# Nanobody substitutions against a BppU N-terminal domain-containing protein

The target is a BppU N-terminal domain-containing protein from Sphingobium jiangsuense.

Target sequence: MRTERMDIRVYRNADYCEDWQLNDNIGAPIDLTGCTLDLKIRANAGQGSIVAAATIDLHDPENGIFTVTIDGASLSSVAGAGEIIRLAYDLRVTYPDGIQAIPVAGHIILTPGVTY

Starting nanobody, numbered sequentially along the chain: QVQLVESGGGLVQTGGSLRLSCAASGRTVSKDSFGWFRQAPGKEREFVSSILPFNDRTFYANSVKGRFTISRDNAKNTVYLQMNSLKAEDTAVYYCAASNSYFLAIRSASSYQYWGQGTQVTVSS

All structures and outcomes here are computed by a model, and none has been tested by experiment.

## CDR1

Problem: What happens when K31T replaces a long, positively charged side chain in CDR1 with a short, neutral one?

Solution: By the model, the nanobody is about as likely to bind as before. Lys31 only grazes the target's Gly27, and threonine does the same. A position so peripheral seems to have little use for either length or charge. The starting sequence remains the working design.

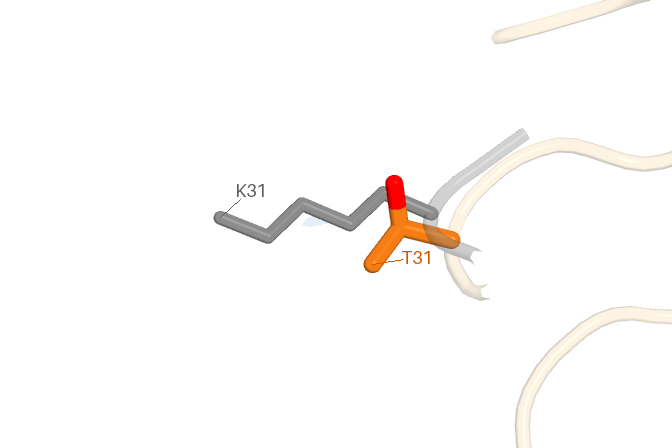
The K31T site, with no target residue close enough to draw; in all close-ups the old side chain is gray, the new one orange and target residues blue. Dashes in these pictures mark polar contacts in a single prediction; some don't hold up in repeat predictions, and the text doesn't count them.

Problem: How does the design respond to S33E, two positions along?

Solution: Binding becomes far less likely in the model, and the substitution is dropped. Ser33 makes only faint contact with the target's Gln21, but with glutamate the nanobody has no reliable placement on the target. A larger, charged side chain may not fit here, though without a trustworthy structure that is only an inference. A residue can contribute little contact and still be hard to replace.

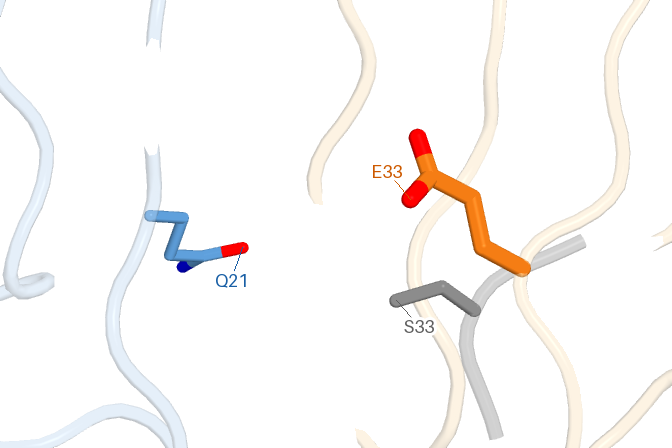
S33E, shown with the target's Gln21.

## CDR3 and the neighbouring CDR1

Problem: What does Y102E do by trading an aromatic ring in CDR3 for a carboxylate?

Solution: The model finds this variant more likely to bind, and it becomes the working design. Tyr102 rests against the target's Arg2, Glu4, Asp24 and Asn25, while its backbone hydrogen-bonds to the backbone of Asn23. Glu102 keeps that bond and lies along Asn23, Asp24 and Asn25. It gives up the contact with Glu4 and forms a hydrogen bond to the backbone of Arg2.

This patch is polar, and a carboxylate that accepts a hydrogen bond plausibly suits it better than a ring lying across it. The nearby positive charge of Arg2 may also help, although no salt bridge appears.

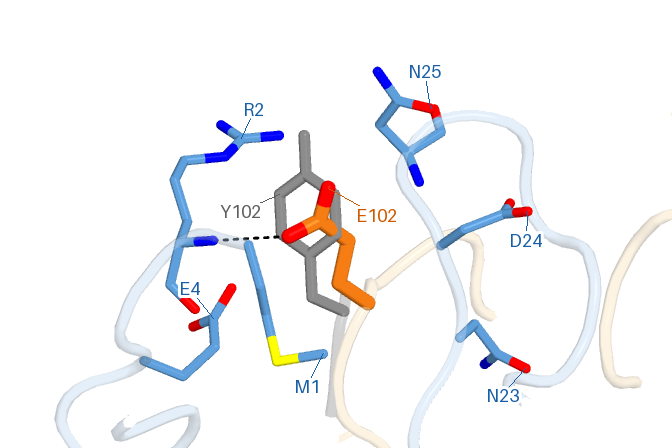
Y102E among the target's Met1, Arg2, Glu4, Asn23, Asp24 and Asn25.

Problem: Does N100T, earlier in CDR3, make a difference?

Solution: The predicted chance of binding hardly moves. Neither asparagine nor threonine at this position keeps a steady contact with the target, so exchanging one small polar residue for another has little to act on. The working design retains Asn100.

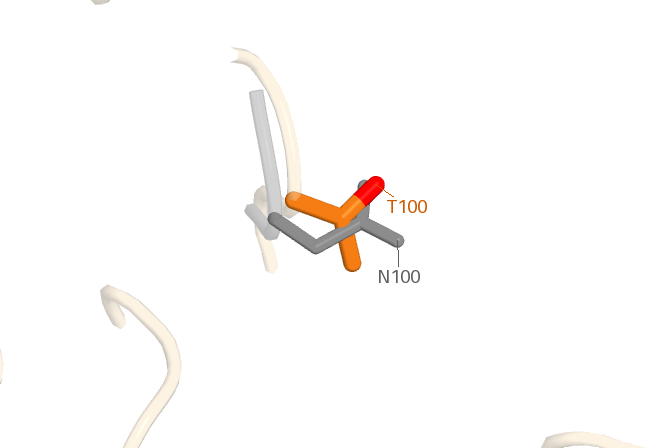
The N100T site, with no target residue within drawing distance.

Problem: What follows when F103W enlarges an aromatic side chain in CDR3?

Solution: The nanobody is far less likely to bind, by the model, so Phe103 stays. It nestles among the target's Glu4, Met6, Trp20, Leu22 and Val104, a mostly hydrophobic pocket that suits a plain benzene ring. With tryptophan, the model cannot settle on a bound arrangement. The indole is bulkier and carries a polar NH, and either feature could be a poor match for the pocket.

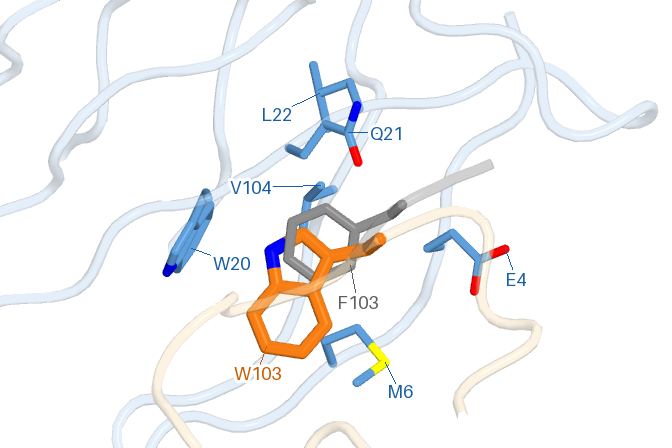
F103W with the target's Glu4, Met6, Trp20, Gln21, Leu22 and Val104.

Problem: How does K31T in CDR1 fare now that the working design carries Glu102?

Solution: Once again, binding is predicted to be about equally likely. Lys31 brushes the target's Gly27, and Thr31 brushes both Ile26 and Gly27. In CDR2, the nanobody's Asn55 also comes to rest against the target's Asn63. These small shifts bring no clear advantage, and the working design keeps its lysine.

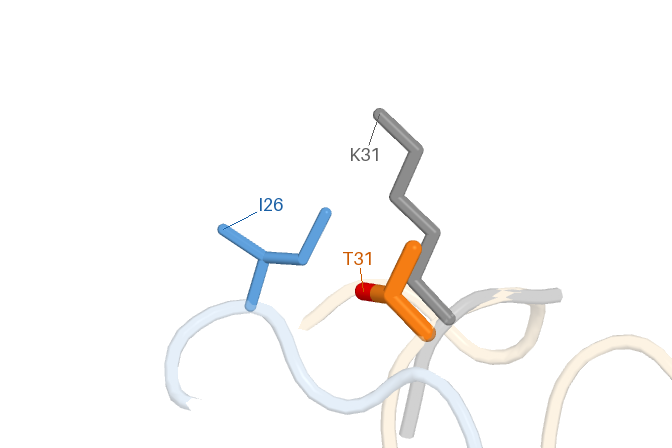
K31T beside the target's Ile26.

Problem: What is the effect of S101D, which puts an acid next to Glu102 in CDR3?

Solution: This step makes binding far less likely in the model and is not carried forward. Ser101 hydrogen-bonds through its backbone to the target's Asn23, whereas the aspartate variant has no dependable bound structure. The new carboxylate would sit near the target's Glu4 as well as the nanobody's own Glu102, so charge repulsion is a reasonable suspicion. Aspartate is also larger than serine, which may matter in itself.

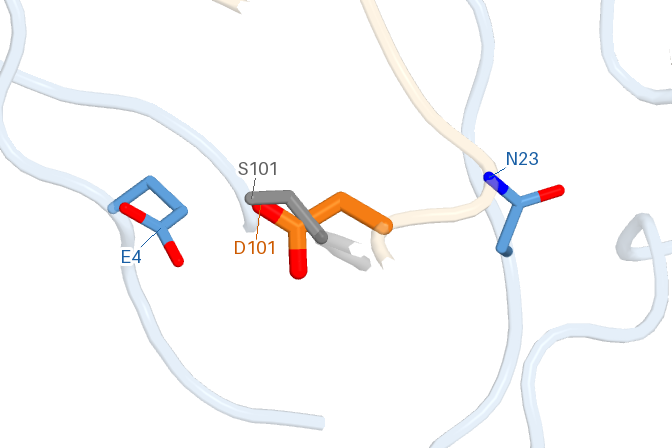
S101D laid onto the earlier design's pose, with the target's Glu4 and Asn23.

Problem: What does I106H, further along CDR3, do to the design?

Solution: By the model, the variant is much less likely to bind, and Ile106 is retained. Isoleucine lies against the target's Asp19 and Gln21, and its backbone hydrogen-bonds to that of Asp19. Together with the backbone bonds from Glu102 and Leu104, this pairs CDR3 with a target strand.

Histidine leaves the model without a convincing complex. Branched aliphatic residues favor an extended backbone and fit well against neighbouring side chains, and a flat, polar ring may do both jobs less well.

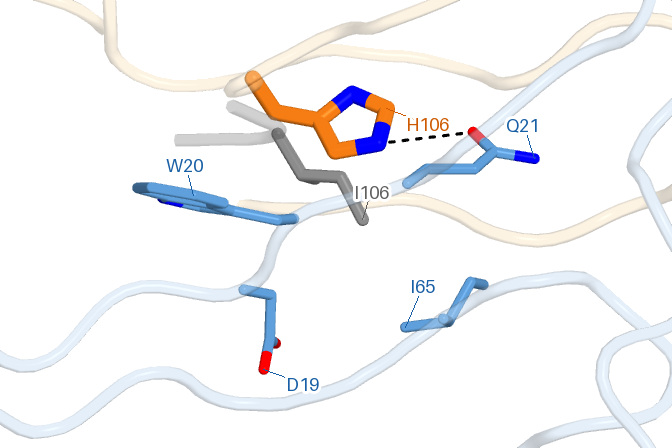
I106H with the target's Asp19, Trp20, Gln21 and Ile65.

## The CDR2 backbone

Problem: What happens when P53G exchanges the most constrained residue for the most flexible one in CDR2?

Solution: The model rates the nanobody far more likely to bind, and Gly53 joins Glu102 in the working design. Little changes at the site itself: proline skims the target's Gly27, and glycine skims Pro29. The new hydrogen bond appears over in CDR3, between the nanobody's Ser108 and the target's Glu18.

Removing the proline ring may let CDR2 relax and the whole nanobody seat itself better. That is an inference, since the local contacts do not explain so large a gain.

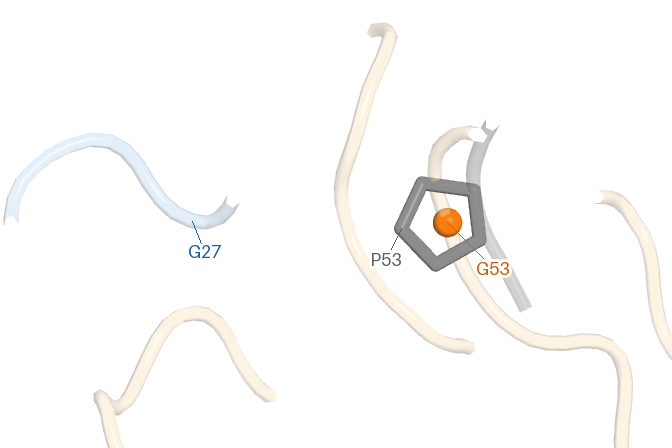
P53G near the target's Gly27.

## CDR3 along the target strand

Problem: What comes of S110G, which introduces a glycine late in CDR3?

Solution: The modelled likelihood of binding is essentially unchanged. Ser110 has no lasting contact with the target, and neither does glycine. Losing the hydroxyl and freeing the backbone seem to matter little here, so the working design keeps serine.

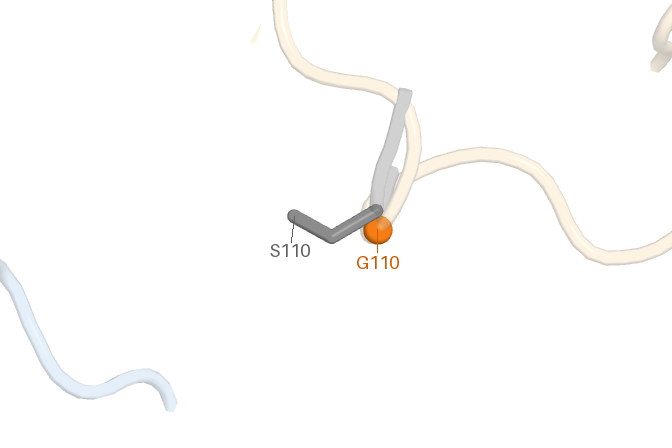
The S110G site, with no target residue near enough to show.

Problem: How does F103W behave in the design that now includes Gly53?

Solution: It again leaves the nanobody far less likely to bind in the model, and it is discarded. This time there is a structure to inspect. Trp103 touches the same target residues as phenylalanine, namely Glu4, Met6, Trp20, Leu22 and Val104. The nanobody's Glu102 even adds a hydrogen bond to the backbone of the target's Asn25.

These contacts do not account for the loss. Still, the same result in two backgrounds suggests that the pocket fits the smaller ring better, and that having the same neighbours is no guarantee of an equally good fit.

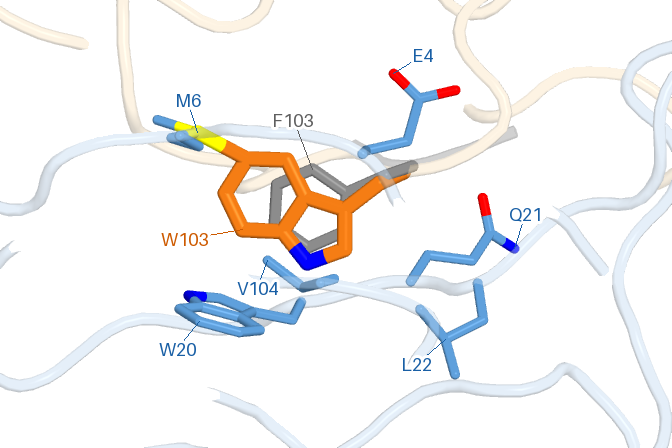
F103W surrounded by the target's Glu4, Met6, Trp20, Gln21, Leu22 and Val104.

Problem: What does S101M do with a long, uncharged side chain in place of serine?

Solution: Predicted binding is less likely, so Ser101 stays. Methionine preserves the backbone hydrogen bond to the target's Asn23 and adds no new contact, leaving no obvious cause for the decline. Taken with S101D, the result suggests that this position prefers a small residue, with negative charge perhaps an extra burden.

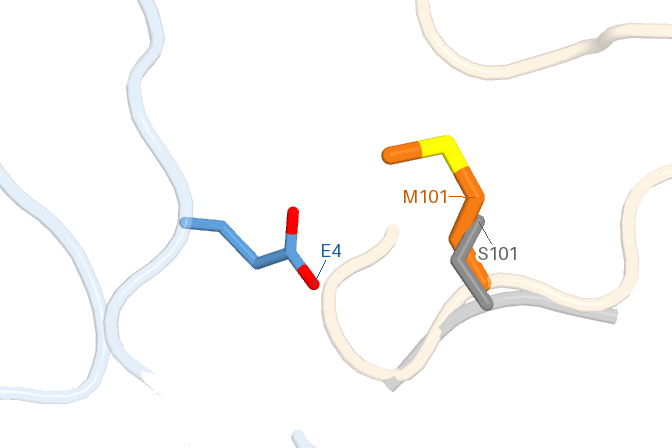
S101M next to the target's Glu4.

Problem: How does the interface respond to S108D in CDR3?

Solution: The variant is less likely to bind, by the model, and is set aside. Ser108 hydrogen-bonds to the target's Glu18 through both its backbone and its side chain. Aspartate loses these bonds and makes only glancing contact with Met6, Tyr16 and Glu18. The nanobody's Ala105 and the backbone of Arg107 also let go of Glu18.

A hydroxyl can donate a hydrogen bond to a carboxylate, whereas another carboxylate repels it. That reversal probably loosens this whole stretch of the loop.

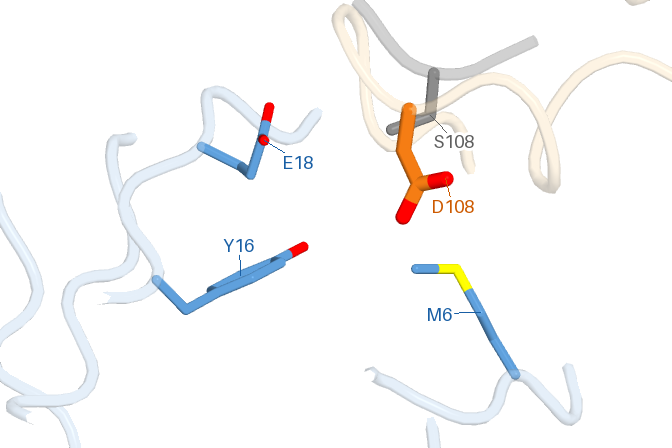
S108D with the target's Met6, Tyr16 and Glu18.

Problem: What changes when E102N swaps the CDR3 glutamate for a shorter, neutral amide?

Solution: The model's chance of binding falls, and Glu102 remains. Asn102 keeps the backbone pairing with the target's Asn23, hydrogen-bonds to Arg2 and to the backbones of Asn23 and Asp24, and touches Glu4. However, it loses glutamate's bond to the Arg2 backbone and its contact with Asn25. Further away, the nanobody's Ser108 loses its bonds to Glu18.

Since glutamate outperforms both tyrosine and asparagine, its combination of reach and negative charge may be what counts. Extra local hydrogen bonds do not necessarily improve the whole interface.

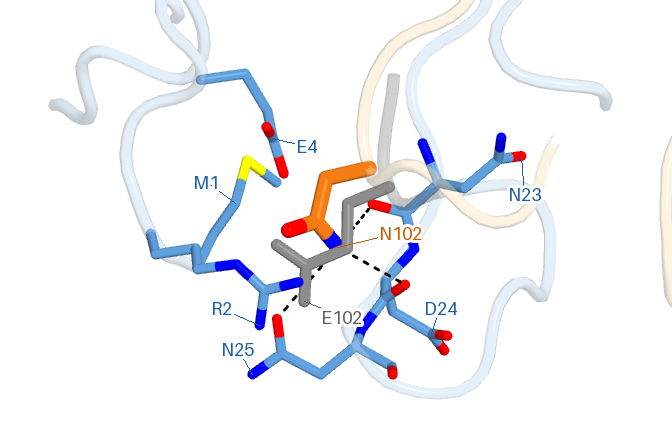
E102N among the target's Met1, Arg2, Glu4, Asn23, Asp24 and Asn25.

## CDR2 side chains

Problem: What results from L52F, which turns an aliphatic side chain in CDR2 into an aromatic one?

Solution: Binding is far less likely according to the model, so the working design keeps Leu52. Leucine sits against the target's Ile65, a natural hydrophobic partner. Phenylalanine instead leans on Gln21 and Pro29. The nanobody's Arg57 also loses Ile65, and Ser108 loses its side-chain bond to Glu18, while Glu102 gains contact with Asn23. The bigger ring appears to shift CDR2 away from Ile65, at a cost the new contacts do not repay.

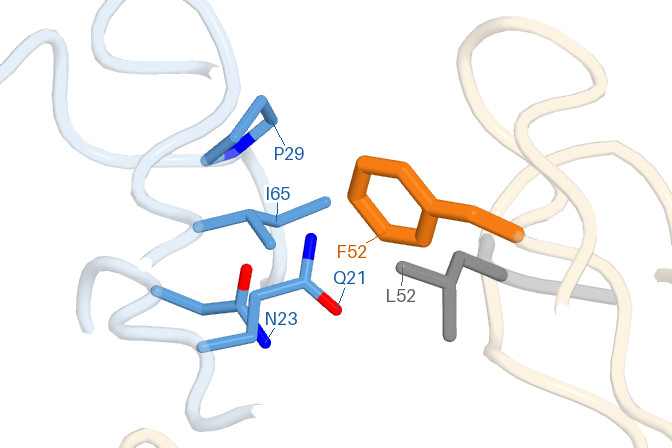
L52F with the target's Gln21, Asn23, Pro29 and Ile65.

Problem: What does R57W do by replacing a positive charge in CDR2 with a large ring?

Solution: In the model, the nanobody becomes far less likely to bind, and Arg57 is kept. Arginine forms a salt bridge with the target's Asp60 while also lying against Ile65. Tryptophan does neither and rests on Asn63. Elsewhere, the nanobody's Glu102 gains a bond to the backbone of Asn25, and Ser108 loses its side-chain bond to Glu18. The likeliest explanation is that arginine offers both a charged tip and a long hydrocarbon stem, each with a matching partner here.

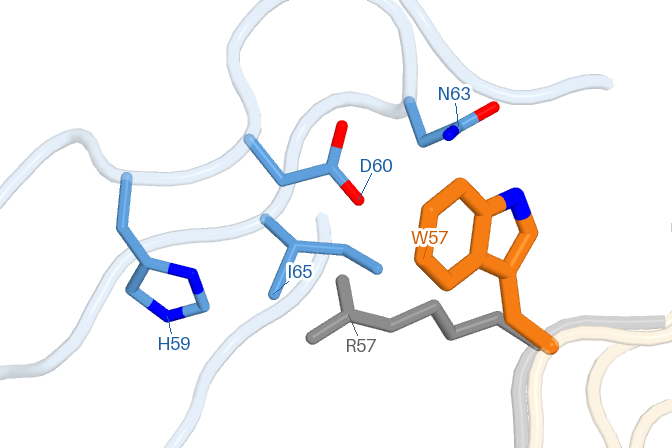
R57W with the target's His59, Asp60, Asn63 and Ile65.

## The whole interface

The best design overall carries P53G+Y102E. By the model, it is far more likely to bind than the starting nanobody, and its interface is predicted with confidence.

Final sequence: QVQLVESGGGLVQTGGSLRLSCAASGRTVSKDSFGWFRQAPGKEREFVSSILGFNDRTFYANSVKGRFTISRDNAKNTVYLQMNSLKAEDTAVYYCAASNSEFLAIRSASSYQYWGQGTQVTVSS

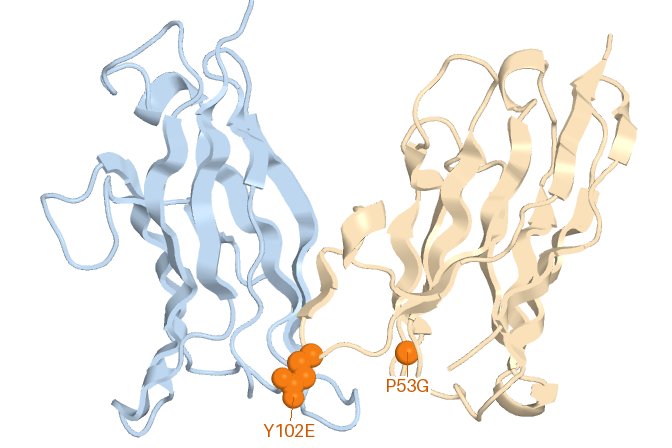
The final complex, with the target in pale blue, the nanobody in pale orange and the residues that differ from the start as orange spheres.

The predictions favor a CDR3 that runs alongside the target strand from Glu18 to Asn23, held by backbone hydrogen bonds from nanobody residues 102, 104 and 106. On that scaffold, they favor a small serine at 101, glutamate at 102 reaching the target's Arg2 backbone, phenylalanine at 103 in the hydrophobic pocket, and aliphatic isoleucine at 106. Arg107 pairs with the target's Asp19, though it was never varied, and Ser108 supplies a hydrogen-bond donor for Glu18.

In CDR2, the model prefers leucine at 52 against the target's Ile65, flexible glycine over proline at 53, and arginine at 57 for Asp60. The nanobody's Phe54, Asn55 and Phe59 add contacts but are likewise untested. Positions 31, 100 and 110 tolerate the substitutions tried.

The predictions argue against acids at nanobody positions 33, 101 and 108, extra bulk at 52, 101 and 103, histidine at 106, and giving up the charged side chain at 57 or 102.